User: The target is the anti-sigma F factor antagonist from Bacillota: MLLETEKVDNSLIVKIKGELDLLTAETFRNLVERAITAEKAQHLILDLEHVDFIDSSGLGVILGRYRRIREQGGNMAIVGVKPHVKRVLELAGILGIVKVYHQTEQALQEVN

The starting design is a 64-residue minibinder: MTIEELIELAYKKASSKDLTPSKDSKNDLAFKFEYKTDDDTYIFRVYKNEKGRPIVAVQFKPNQ

The two are predicted to dock like this:
């Protein structure tokens, strides 16, 4: 798994490459939490363009990051999700609470 | 150094005013470090993207 973070204004953009599953979910959670704190970010944007697979552990971590961001009054968005991953997010009910955009720039406008 | 301390160091480096290569001009990277535990391997890189914004990159792979 590769994780890259970039802060733009009050938003943290987290780009993930690889799989978000039982083996990677806790490390992803820990890295994202420390990035939010270190950068003092209010909003979170997950770029899932290069994510090939998400299991129930990955879904739980995504939901946990949403709750974490909402607790501080921030917003969360998802960018660039592949069709099969989008279907998994939809079936898990995540698309009912987190909006998906095609581009990071659109997500940046919508979370502010 | 713990993984937590390394993460903090990476983000501290990313927020520095001067994200320049190390004094060693052989490596044109602001920060690169490999950290290996019994279970996992991490590679950290800190650099500026084409827009001049700091990027913290972490490659994570479980060991066998």
């Amino acid at each position: 798994m590769l994780l890259e973070t970039e802060k733009v204004d009050n938003s943290l953009i987290v780009k993930i490459k690889g799989e978000l599953d039982l083996l990677t979910a806790e490390t992803f959670r820990n890295l994202v939490e420390r990035a939010i704190t270190a950068e003092k970010a209010q909003h979170l944007i997950l770029d899932l363009e290069h994510v090939d697979f998400i299991d129930s552990s990955g879904l739980g971590v995504i939901l946990g990051r949403y709750r974490r961001i909402r607790e501080q009054g921030g917003n969360m968005a998802i960018v660039g999700v592949k069709p099969h991953v989008k279907r998994v997010l939809e079936l898990a009910g995540i698309l009912g609470i987190v909006k998906v955009y095609h581009q990071t720039e659109q997500a940046l406008q919508e979370v502010n | 150094m713990t993984i937590e301390e390394l993460i903090e160091l990476a983000y501290k480096k990313a927020s520095s005013k001067d994200l320049t290569p190390s004094k060693d001009s052989k490596n044109d990277l602001a920060f690169k470090f490999e950290y290996k535990t019994d279970d996992d391997t991490y590679i950290f890189r800190v650099y500026k993207n084409e827009k001049g914004r700091p990027i913290v990159a972490v490659q994570f792979k479980p060991n066998q």

Where do they meet?

Reply: The binder's third strand pairs with the target's first, making backbone hydrogen bonds to target M1, L3 and T5. The binder's first helix lies against target L31, R34, A35, A38 and E39. All structures and outcomes here come from computation, not measurement, so real binding may differ.

User: In the first trial, do R to K at position 53 and V to A at position 56 improve the interface?

Reply: No, predicted binding worsens greatly. On the binder's third strand, R53 forms a salt bridge with target E6 and rests against V8, while V56 bonds through its backbone to target T5. The variant has no reliable placement, and this trial cannot separate the two mutations.

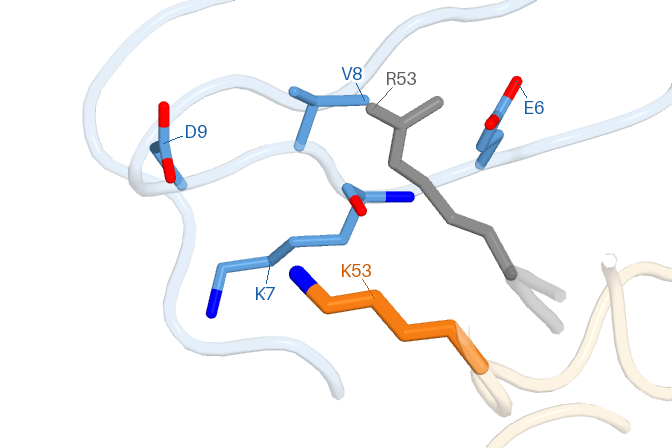
R to K at position 53, overlaid on the earlier pose near target E6 and V8, with the old side chain gray, the new orange and the target blue. In every panel, a dashed line is a polar contact in that particular model; the description keeps to bonds found in a majority of the models.

User: Would Y to F at position 11 with K to I at position 51 be preferred over the working design?

Reply: No, the working design is predicted to bind better. Y11, on the binder's first helix, hydrogen-bonds to target T5 and contacts A35, A38 and E39; binder loop residue K51 has no stable contact. Losing the tyrosine hydroxyl may matter, but the mutations come together and the variant's pose is uncertain.

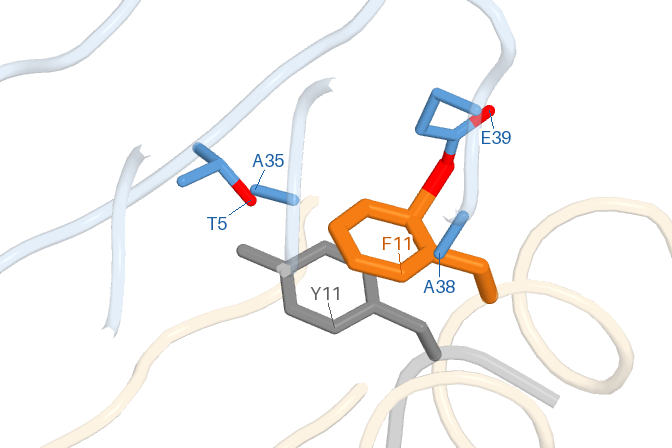
Y to F at position 11, with target T5, A35, A38 and E39.

User: Could you say whether Q to D at position 59 is favourable?

Reply: Yes, it is predicted to be favourable, and it enters the working design. Both side chains on this third-strand position only graze target M1 and L2, so the contacts leave the gain unexplained.

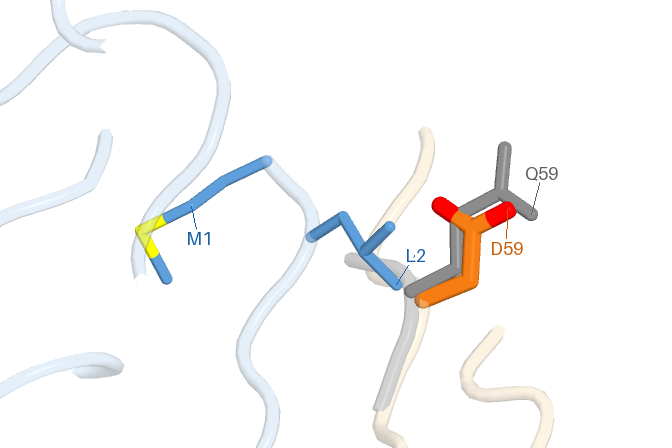
Q to D at position 59, with target M1 and L2.

User: Verdict on A to T at position 57 with F to L at position 60?

Reply: Detrimental, as modelled. Both sit on the binder's third strand. Threonine touches target E4, as alanine does. Leucine keeps the backbone bond to target M1 but loses the ring's packing against M1, T24 and T27, a plausible cause, though not isolated here.

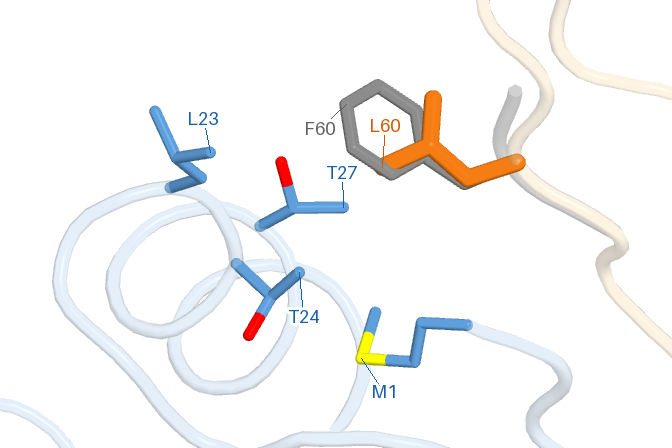
F to L at position 60, with target M1, T24 and T27.

User: What's the verdict on A to I at position 57?

Reply: Strongly unfavourable, with much weaker predicted binding. Isoleucine adds contact with target L2 while still touching E4. Extra contact need not help: a larger side chain may crowd the paired strands.

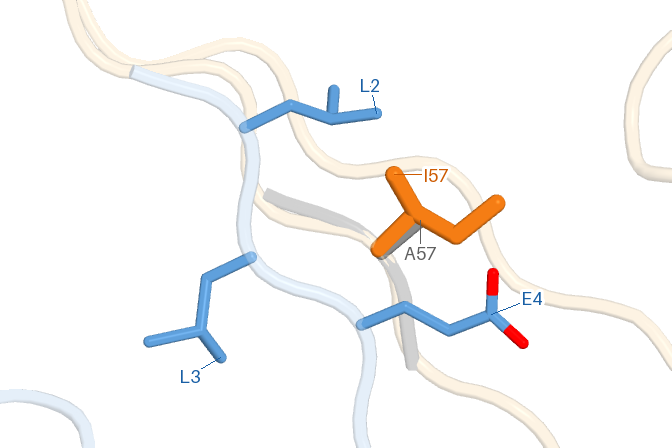
A to I at position 57, with target L2 and E4.

User: Does F to I at position 60 improve complementarity?

Reply: No, computed binding worsens. The backbone bond and the contact with target T27 survive, but packing against M1 and T24 goes. The broad ring probably covers this patch better.

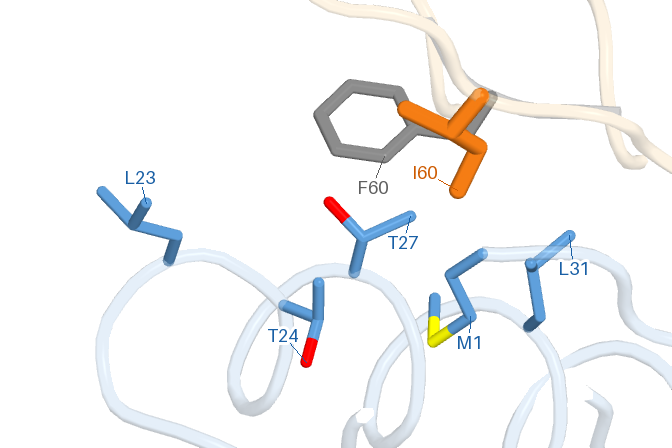
F to I at position 60, with target M1, T24 and T27.

User: Would V to L at position 56 with F to M at position 60 be preferred?

Reply: No, the working design is expected to bind far better. Both binder positions pair with the target's strand, at T5 and M1 respectively. The variant has no dependable pose, and either mutation could be responsible.

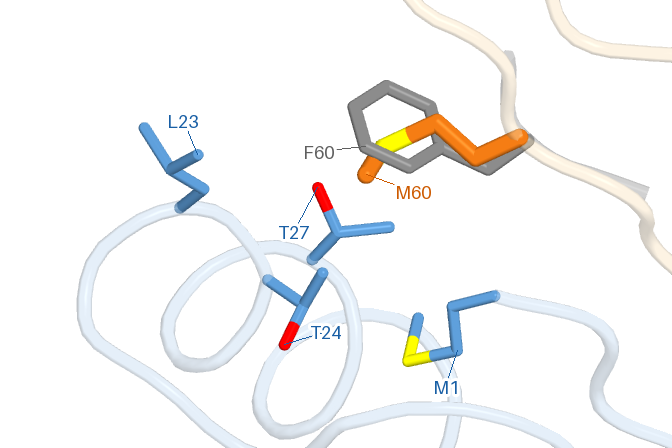
F to M at position 60, with target M1, T24 and T27.

User: Is P to H at position 54 with A to K at position 57 favourable?

Reply: No, the prediction is strongly unfavourable. On the binder's third strand, P54 only brushes target T5 and E6, and A57 meets target E4. Lysine might seem suited to that glutamate, but no clear pose emerges, and its effect cannot be separated from losing the proline.

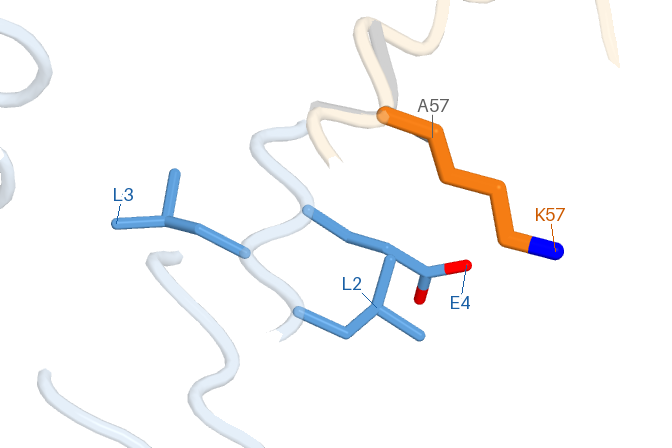
A to K at position 57, with target L2, L3 and E4.

User: Verdict on R to K at position 53 alone?

Reply: Highly detrimental in the prediction, with no settled pose. The positive charge remains, which suggests that arginine's reach and flat, multiply hydrogen-bonding tip matter against target E6 and V8.

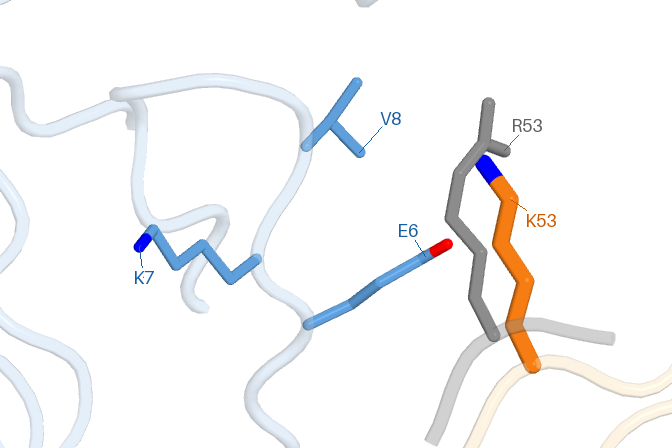
R to K at position 53, with target E6, K7 and V8.

User: What's the verdict on E to Y at position 8?

Reply: Unfavourable, with far weaker modelled binding. Neither residue holds a steady contact from the binder's first helix here, so contacts do not explain it. E8 does form a salt bridge with target R34 in the starting design, so its charge may count.

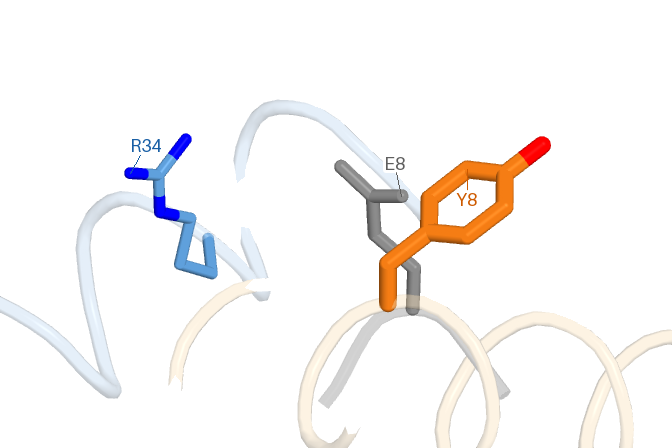
E to Y at position 8, with target R34.

User: Do K to D at position 17 and V to L at position 58 improve the interface?

Reply: Yes, predicted binding improves greatly, and both join the working design. Binder position 17, in a loop, makes no lasting contact either way. Third-strand position 58 keeps its backbone bond to target L3, while its side chain shifts from target L31 to L3. Binder E8 also regains its salt bridge with target R34, and binder S25 gains a hydrogen bond to target E4. Leucine may fit this hydrophobic spot better, but neither mutation can take sole credit.

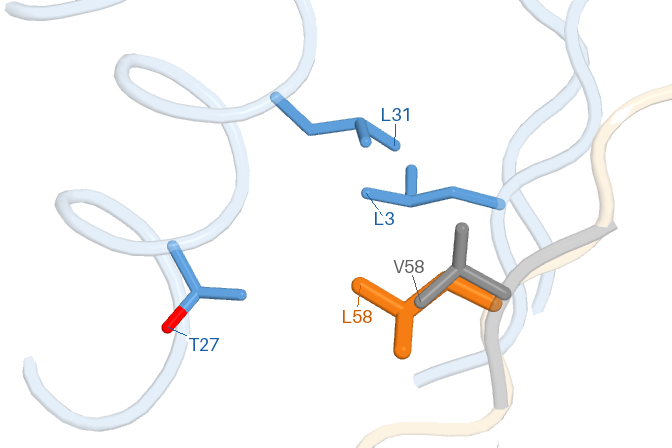
V to L at position 58, with target L3, T27 and L31.

User: Would V to I at position 56 be preferred?

Reply: No, the working design is predicted to bind much better, and the variant's placement is unresolved. Binder V56 bonds to target T5 through its backbone, which isoleucine could also do, so the contacts offer no clear reason.

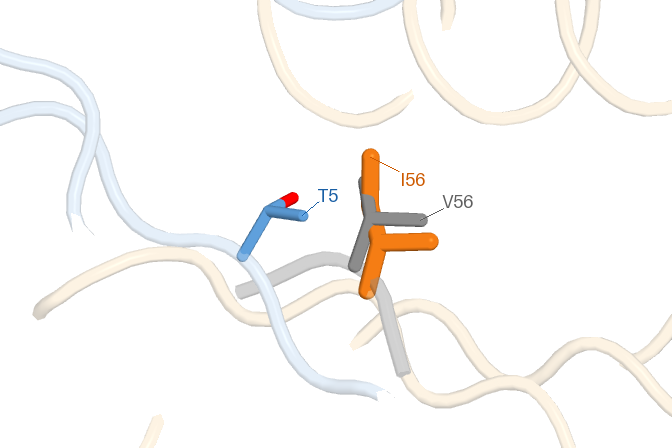
V to I at position 56, with target T5.

User: Could you say whether N to K at position 49 with F to I at position 60 is favourable?

Reply: No, it is computed to be very unfavourable, with no trustworthy pose. N49, on the binder's second strand, hydrogen-bonds to target E6. Isoleucine at 60 already fares worse alone, so lysine's share is unclear from this trial.

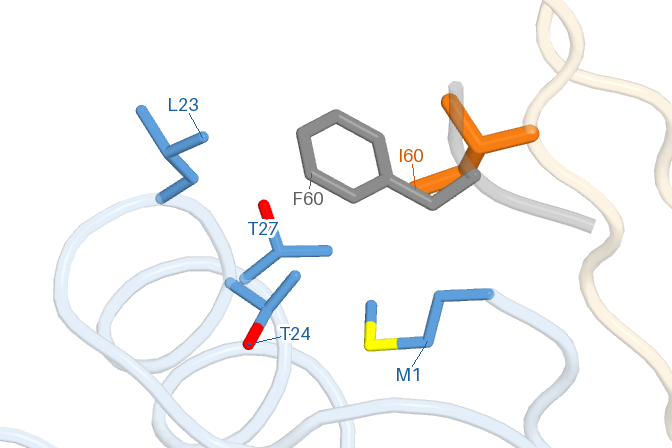
F to I at position 60, with target M1, T24 and T27.

User: Verdict on N to Q at position 49 with P to Q at position 62?

Reply: Severely detrimental, as predicted, and the pose is uncertain. Glutamine lengthens the amide that meets target E6, while replacing third-strand P62 removes a ring resting on target L23. Either could matter.

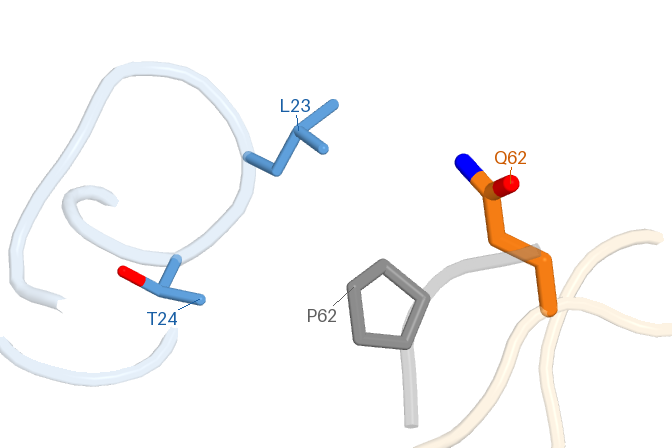
P to Q at position 62, overlaid on the earlier pose near target L23 and T24.

User: What's the verdict on L to E at position 58 with F to Y at position 60?

Reply: Unfavourable, with much weaker expected binding and no firm placement. The pair puts a charge where leucine meets target L3 and adds a hydroxyl to the ring by target M1, T24 and T27. Burying polar groups may be costly, though neither is tested alone.

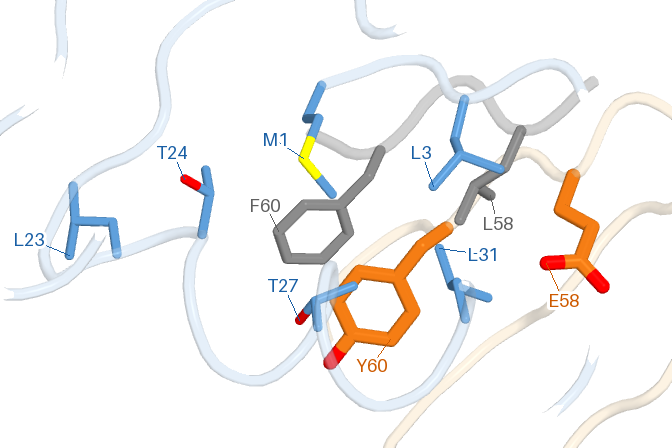
L to E at position 58 and F to Y at position 60, with target M1, L3, T24 and T27.

User: Does N to K at position 49 alone improve complementarity?

Reply: No, modelled binding worsens sharply, leaving no credible pose. Lysine could in principle pair with target E6, but asparagine's short amide may position its hydrogen bond better than a longer side chain.

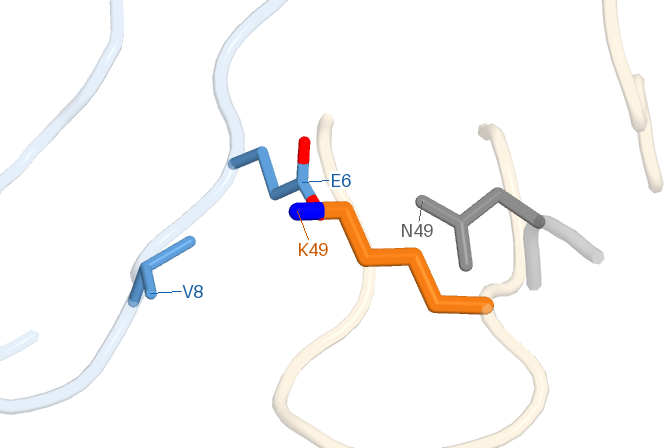
N to K at position 49, overlaid on the earlier pose near target E6 and V8.

User: Would I to F at position 55 be preferred?

Reply: No, the working design is predicted to bind far better. I55, on the binder's third strand, lies against target E4 and E6. The variant cannot be placed reliably; perhaps the ring is too bulky there.

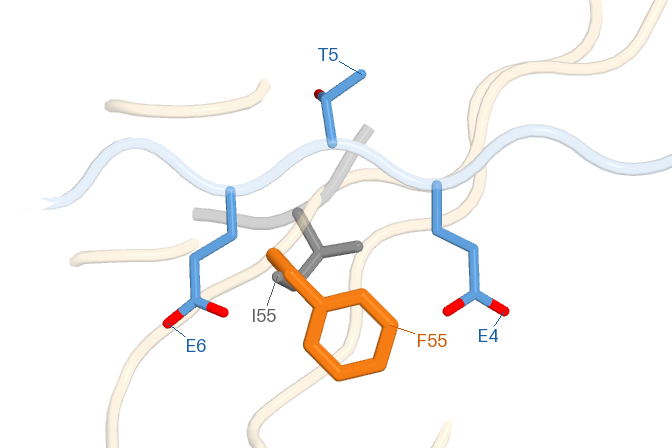
I to F at position 55, with target E4, T5 and E6.

User: Which design is best overall?

Reply: The one carrying K to D at position 17, V to L at position 58 and Q to D at position 59. It is predicted to bind far better than the start, with a confidently modelled interface: MTIEELIELAYKKASSDDLTPSKDSKNDLAFKFEYKTDDDTYIFRVYKNEKGRPIVALDFKPNQ

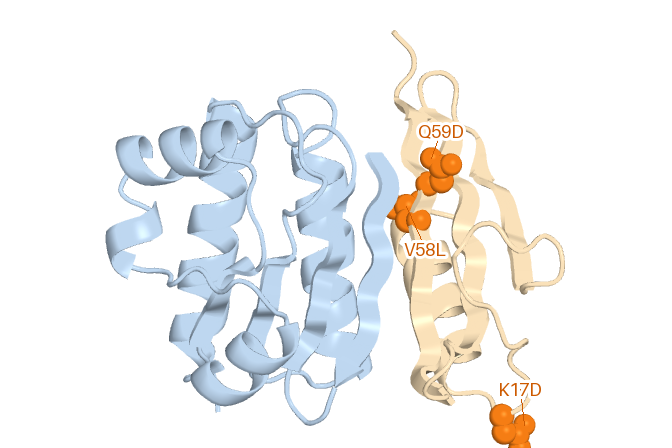
The final complex, with the target pale blue, the binder pale orange and the changed side chains as orange spheres.

User: What does this target want from a binder?

Reply: The predictions favor a strand paired with target M1, L3 and T5 through binder positions 60, 58 and 56. Along it, they favor arginine at 53, isoleucine at 55, valine at 56, small alanine at 57, aspartate at 59 and phenylalanine at 60, with leucine at 58 supported only alongside aspartate at 17. Binder N49 joins R53 in holding target E6. On the binder's helix, E8 pairs with target R34, and Y11 bonds to target T5 while covering A35 and A38.

They disfavor added bulk at binder positions 55 to 57, aliphatic replacements at 60, tyrosine at 8, and lysine at 49 or 53, even though its charge complements target E6.